Scientist: The target is a DUF1508 domain-containing protein from Ruegeria atlantica: MDIPSFVSSDLSQSVSVDGSGFEICIHRTSGQEYWTLEVINYKGKSFVWDDPFGTEKAALNAALVAFEKLGAAGFI

The starting antibody Fv, with heavy (HC) and light (LC) chains each numbered sequentially, is: VH: DVQLQESGPGLVKPSQSLSLTCTVTGYSITLLSLWNWIRQFPGNELEWMGYIFLKGETAYNPSLKSRISITRDTSKNQFFLQLNPVTTEDTATYYCARLSPHGMIMNYWGQGTLVTVSA VL: DIKMTQSPSLMSASPGEKVTMTCSASSSISKLYWYQQKPRSSPKPWIYLASNLMSGVPARFSGSGSGTSYSLTISSMEAEDAATYYCQQNEQLPLTFGAGTKLEIK

In silico complex, binder last:
Amino acid sequence: MDIPSFVSSDLSQSVSVDGSGFEICIHRTSGQEYWTLEVINYKGKSFVWDDPFGTEKAALNAALVAFEKLGAAGFI
Amino acid sequence: DVQLQESGPGLVKPSQSLSLTCTVTGYSITLLSLWNWIRQFPGNELEWMGYIFLKGETAYNPSLKSRISITRDTSKNQFFLQLNPVTTEDTATYYCARLSPHGMIMNYWGQGTLVTVSA
Amino acid sequence: DIKMTQSPSLMSASPGEKVTMTCSASSSISKLYWYQQKPRSSPKPWIYLASNLMSGVPARFSGSGSGTSYSLTISSMEAEDAATYYCQQNEQLPLTFGAGTKLEIK
């Protein structure tokens, strides 16, 4: 009857990379054990990882590593 | 880039079946999102038709009763609409759209495809 | 079904004018969304959860309301804001849209 519920990780956060703002979005459904990672840039464009993560910390770390490696330029 | 593109016949005869495909690129349809069909009638009224979710679970607008079926092919990253039978009142522009868990808003829409139901 | 009623159906505003349009729900909701649609284009996400602007939406837009009464406000009309605006609820299935408010530039 109702829309599926989503659980947002407390590790979801806004970050600034090279002076540009990004949203790190880490979510799961309430019945699911795995977390989905999506990064949204300042223009609203989404960058998603094809594979889910076993923990919210692993998802966050994947985003932070990608920012360190590619900078803001990798997410335009 | 996440992109959605509708495809299918633009003309369907009354009492026949309407079949549309949404092809998704830049995002796996098996990841956390609701994959929706929405139509816009002449006169611009929008109607949510239904969605398909994670493990193939579906929800449909009761106004469409047993006429609607939404399915998917995860190997092609596509989901489908069937509406059977159709009448001229089903003439509309059909959109597919992603409802994101971030904000719970439909953040990506296809460009839409006009389907005319006419004898 | 939750019926969404938008008012007015059509309005005009000159550049610089404040614009307010309303959306009411037939029962209390907490999950209200706005979309902007221009001719020959699909709807664009505009405001989520009543008051949060999508990335890229100009700061002159704001959303407010709760329960059954919601509004979208443009603090100073610009020509590019001419469009049809739809409200939509995600409180319960079926998801439902308002009939839209068409905003024209004078």

Colleague: Every structure and binding outcome here is computed, and none is measured.

Scientist: HC Leu31, in CDR-H1, rests against target Asp50. What does Leu31Arg do to affinity?

Colleague: It sharply reduces predicted affinity, leaving no reliable binding pose. Arginine might seem a natural partner for aspartate, but its long, charged side chain may not fit here.

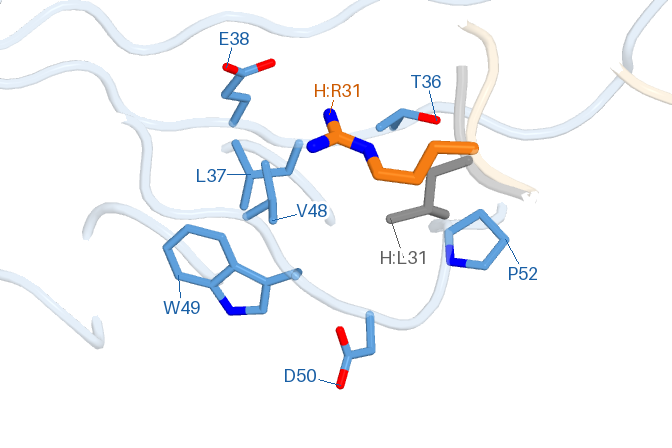
HC Leu31Arg overlaid on the parent's pose near target Asp50, with the old side chain gray, the new orange and target residues blue. In every panel, a dashed line is a polar contact in that particular model; the description keeps to bonds found in a majority of the models.

Scientist: HC Arg98, in CDR-H3, forms a salt bridge with target Glu38. Is the effect of Arg98Tyr positive, negative or null?

Colleague: Strongly negative, by prediction. No dependable pose emerges, probably because neutral tyrosine cannot replace the charge pairing.

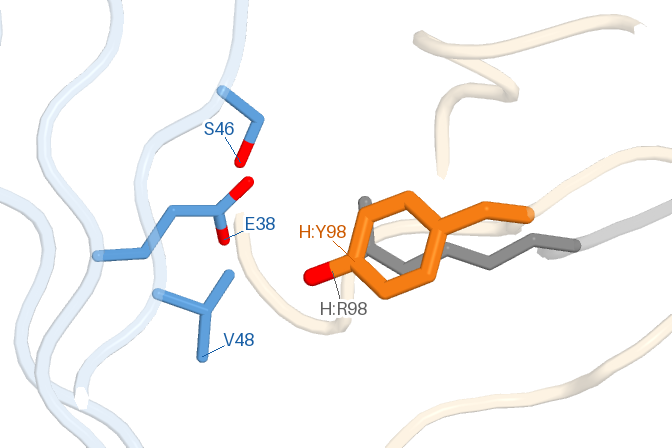
HC Arg98Tyr with target Glu38, Ser46 and Val48.

Scientist: HC Phe53, in CDR-H2, lies against target Pro4 and Phe6. Is the binder improved by Phe53Tyr?

Colleague: It appears not; predicted binding worsens and the pose becomes uncertain. The added hydroxyl may be unwelcome on this nonpolar patch.

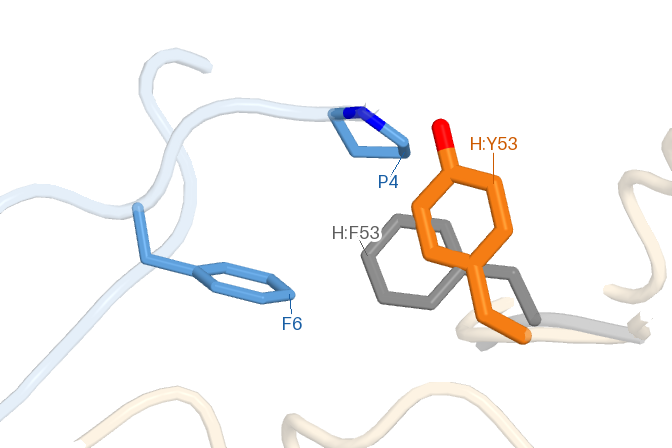
HC Phe53Tyr with target Pro4 and Phe6.

Scientist: HC Tyr27, in CDR-H1, contacts target Val48, while LC Ser55, in CDR-L2, grazes the target from Asn41 to Gly44. True or false: together, Tyr27Gln and Ser55Arg change binding very little.

Colleague: False; modelled binding improves, and this mutant becomes the parent. Gln27 keeps the Val48 contact, while Arg55 meets target Tyr42 and Gly44 and forms a salt bridge with Glu23. That bridge could help, but this mutant cannot separate the edits.

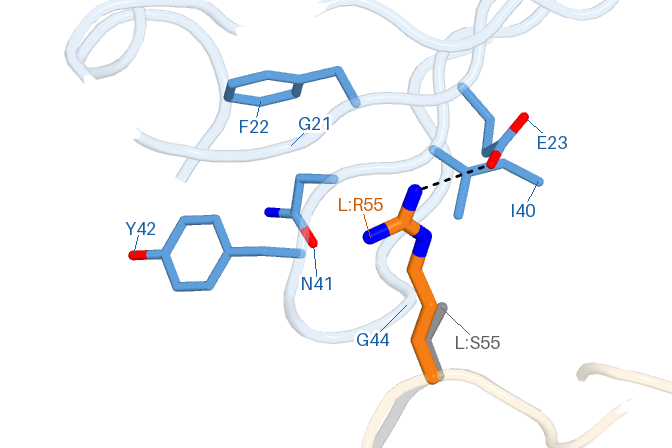
LC Ser55Arg with target Glu23, Tyr42 and Gly44.

Scientist: If LC Arg55Ser reverted that bridging residue, keeping HC Gln27, would binding suffer?

Colleague: Yes, it is predicted to suffer. Serine touches target Tyr42 and Lys43 but seems too short to reach Glu23. This isolates a benefit from Arg55, which stays; Gln27's own contribution remains unclear.

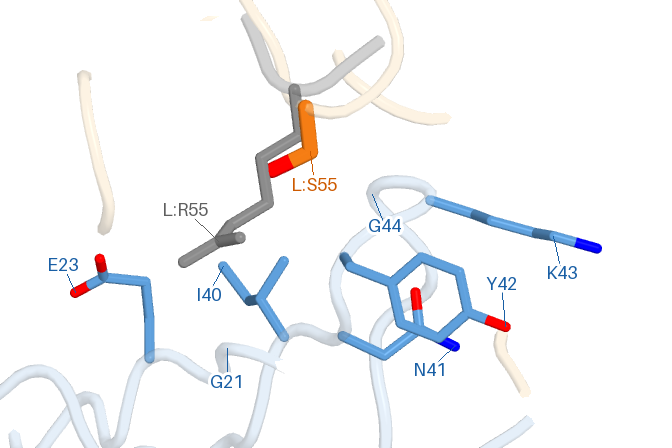
LC Arg55Ser with target Glu23, Tyr42 and Lys43.

Scientist: HC Tyr108, in CDR-H3, leans on target Ser46 and hydrogen-bonds to the backbone of Gly44 and Ser46. Would Tyr108Lys compromise the hold?

Colleague: Unlikely; the hold is expected to tighten, so the edit joins the parent. Lysine keeps the Gly44 bond, while HC Asp1 now bonds to the Ser46 backbone and HC Val2 settles against that residue. Removing the ring may let the HC's N-terminus approach.

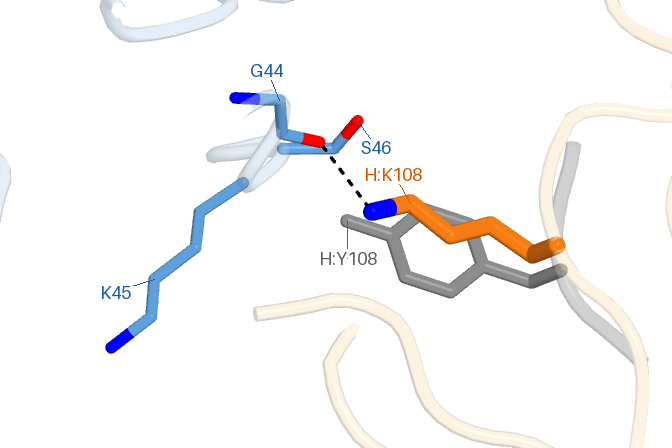
HC Tyr108Lys with target Gly44, Lys45 and Ser46.

Scientist: HC Leu34, in CDR-H1, touches target Pro4, and LC Leu93, in CDR-L3, touches target Met1 and Ile3. What do Leu34Val and Leu93Tyr together do to affinity?

Colleague: They greatly reduce it in the prediction, with no trustworthy pose. Valine could leave a gap, or tyrosine could crowd the target's N-terminus; the pair doesn't tell us which.

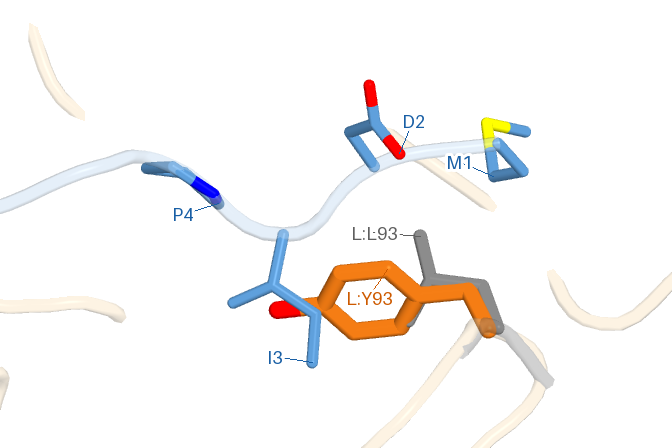
LC Leu93Tyr overlaid on the parent's pose near target Met1 and Ile3.

Scientist: HC Leu32, in CDR-H1, contacts target Phe6, His27, Arg28, Thr29 and Thr36. HC Leu54, in CDR-H2, brushes target Thr29 and Gln32. Is Leu32Met with Leu54Phe positive, negative or null?

Colleague: The computed effect is heavily negative. Met32 trades target His27 for Tyr34, and Phe54 only skims Thr29 and Tyr34. These modest shifts don't explain so large a loss, and neither edit can be singled out.

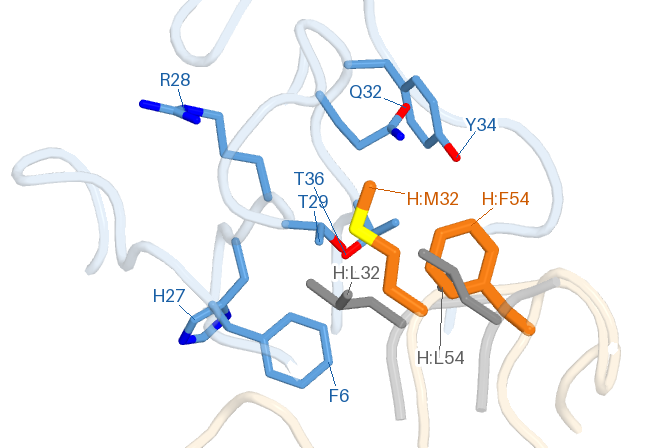
HC Leu32Met and Leu54Phe with target Phe6, His27, Thr29 and Tyr34.

Scientist: Back to LC Leu93, beside target Met1 and Ile3. Does Leu93Phe alone improve the binder?

Colleague: It appears not; predicted binding is far worse, without a convincing pose. An aromatic ring seems to fit poorly here, which could also account for the mutant containing Tyr93.

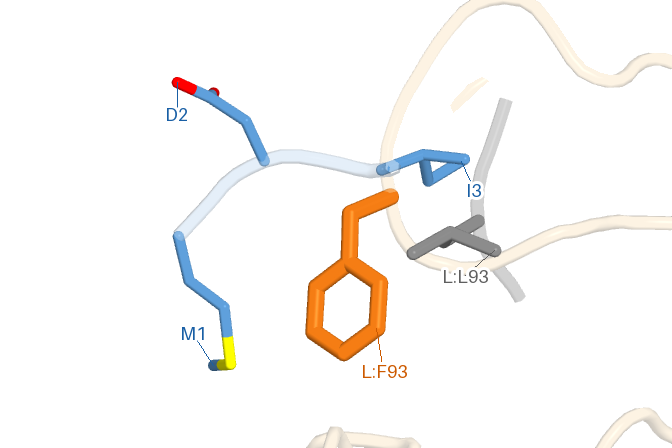
LC Leu93Phe with target Met1, Asp2 and Ile3.

Scientist: HC Pro101, in CDR-H3, sits against target Phe6 and His27. True or false: Pro101Lys changes binding very little.

Colleague: False; modelled binding deteriorates badly, and the pose is unresolved. Lysine probably loosens the loop and puts a charge where compact proline meets the target's rings.

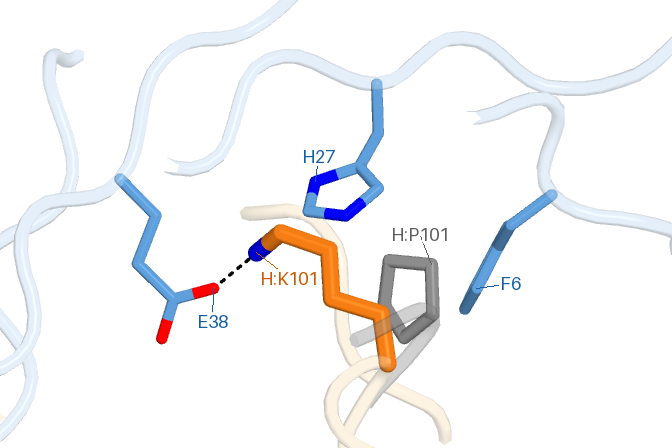
HC Pro101Lys with target Phe6, His27 and Glu38.

Scientist: HC Phe53 still covers target Pro4 and Phe6. With Phe53Leu, would binding suffer?

Colleague: Yes, severely, according to the prediction. Leucine retains Pro4 but loses Phe6, although HC Leu34 picks up that contact. Together with the tyrosine result, this suggests the site wants a ring without a polar tip.

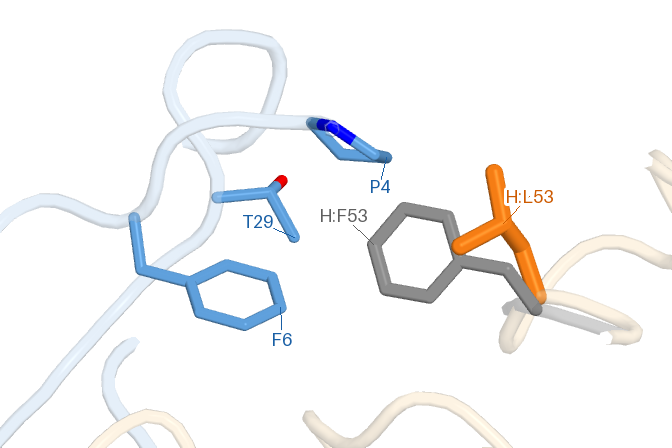
HC Phe53Leu with target Pro4, Phe6 and Thr29.

Scientist: HC Tyr51, in CDR-H2, touches target Pro4. Would Tyr51Trp compromise the hold?

Colleague: Unlikely; the computed hold tightens, making this the parent. Tryptophan spans target Ile3 and Pro4. HC Phe53 and Glu57 gain target Met1 and HC Leu34 gains Phe6, though LC Leu95 loses Ile3. The broader ring probably seats the target's nonpolar N-terminal stretch more snugly.

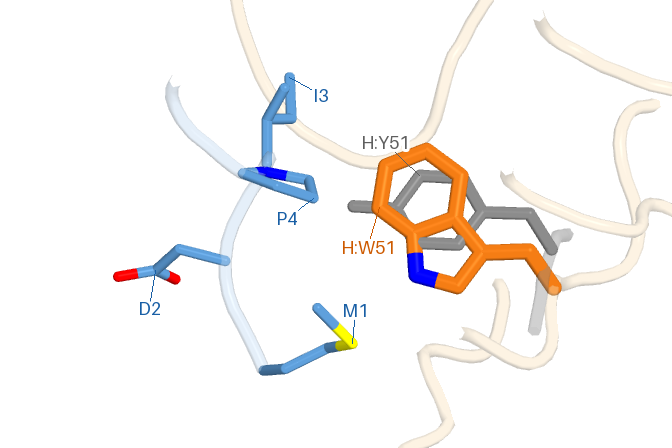
HC Tyr51Trp with target Met1, Ile3 and Pro4.

Scientist: LC Arg55 contacts target Tyr42 and pairs with Glu23. What does Arg55Asn do to affinity?

Colleague: It leaves predicted affinity about the same, so the parent keeps arginine. Asparagine hydrogen-bonds to target Glu23 and the Asn41 backbone. Since serine misses Glu23 and fares worse, polar contact there may matter more than charge.

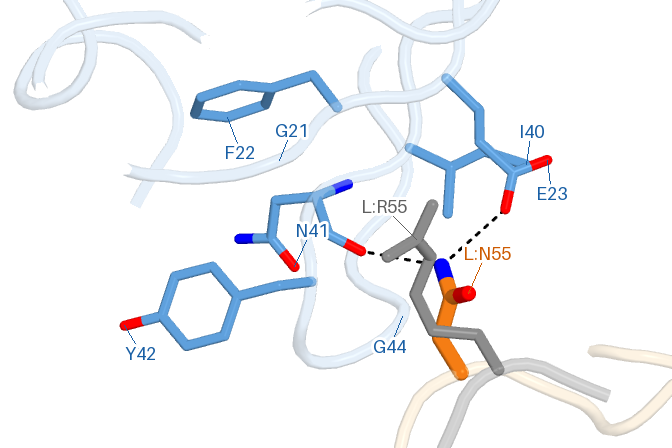
LC Arg55Asn with target Glu23, Asn41 and Tyr42.

Scientist: HC Leu31 still meets target Asp50. Is Leu31Gly positive, negative or null?

Colleague: Negative, in the model. Glycine makes no lasting contact. HC Ser28 gains a backbone hydrogen bond to target Asp50, but HC Thr58 loses its bond with Met1. With arginine also unfavorable, a medium-sized nonpolar side chain seems preferable.

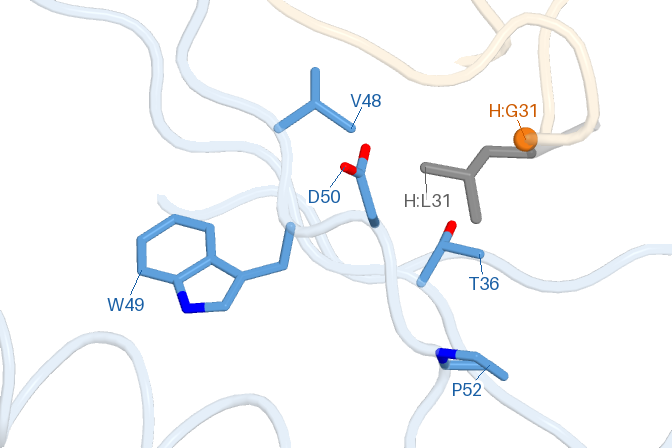
HC Leu31Gly with target Val48, Trp49 and Asp50.

Scientist: HC Leu32 nestles among target Phe6, His27, Arg28 and Thr36. Is the binder improved by Leu32Gly?

Colleague: It appears not; predicted binding hardly changes, and leucine stays. Glycine only grazes target Phe6 and Thr29, while HC Phe53 gains Thr29, perhaps compensating. A well-connected side chain can evidently be dispensable.

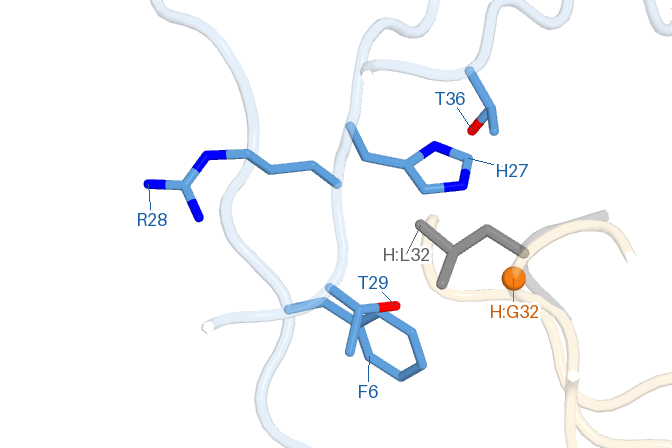
HC Leu32Gly with target Phe6, His27 and Thr29.

Scientist: LC Glu91, in CDR-L3, just brushes target Ile3. True or false: Glu91Val changes binding very little.

Colleague: True, as modelled, and the parent stands. Valine's contact with Ile3 is equally faint, so the position is probably too peripheral for added hydrophobicity to help.

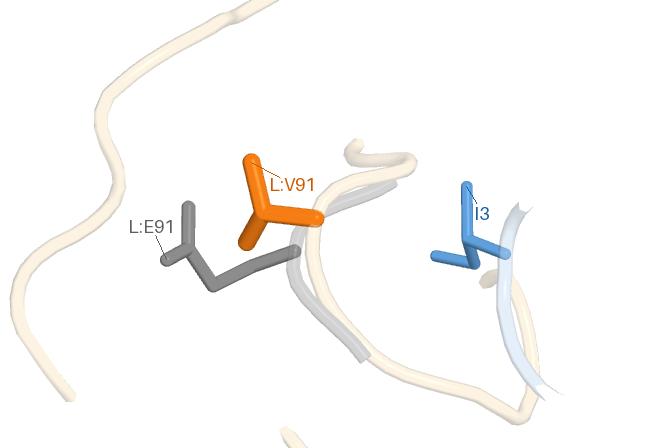
LC Glu91Val with target Ile3.

Scientist: Which design comes out best overall?

Colleague: The one carrying HC Tyr27Gln, Tyr51Trp and Tyr108Lys with LC Ser55Arg. It has a confidently modelled interface and is predicted to bind far better than the start: VH: DVQLQESGPGLVKPSQSLSLTCTVTGQSITLLSLWNWIRQFPGNELEWMGWIFLKGETAYNPSLKSRISITRDTSKNQFFLQLNPVTTEDTATYYCARLSPHGMIMNKWGQGTLVTVSA VL: DIKMTQSPSLMSASPGEKVTMTCSASSSISKLYWYQQKPRSSPKPWIYLASNLMRGVPARFSGSGSGTSYSLTISSMEAEDAATYYCQQNEQLPLTFGAGTKLEIK

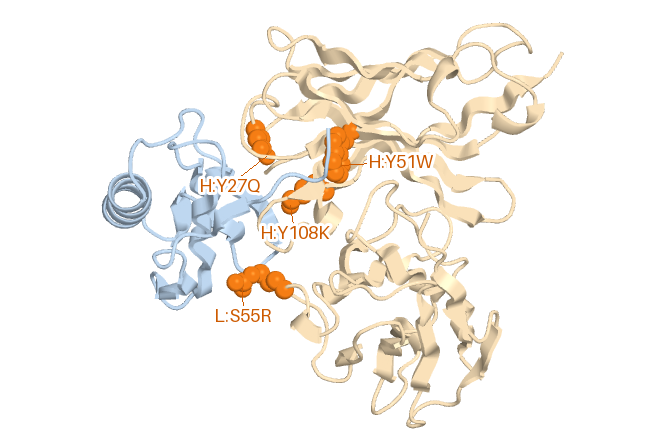
The final complex, with the target pale blue, the binder pale orange and side chains that differ from the start as orange spheres.

Scientist: What does this target want from a binder?

Colleague: The predictions favor closely fitted nonpolar side chains around the target's N-terminal stretch and His27: tryptophan at HC 51, phenylalanine at HC 53, proline at HC 101 and leucine at LC 93. Leucine also suits HC 31, beside target Asp50.

For polar contacts, they favor arginine at HC 98 against target Glu38, arginine or asparagine at LC 55 to reach Glu23, and lysine over tyrosine at HC 108 near the Gly44 backbone. HC 32 tolerates glycine, and LC 91 valine.

They argue against aromatics at LC 93, tyrosine or leucine at HC 53, arginine or glycine at HC 31, lysine at HC 101, and giving up the Glu38 salt bridge.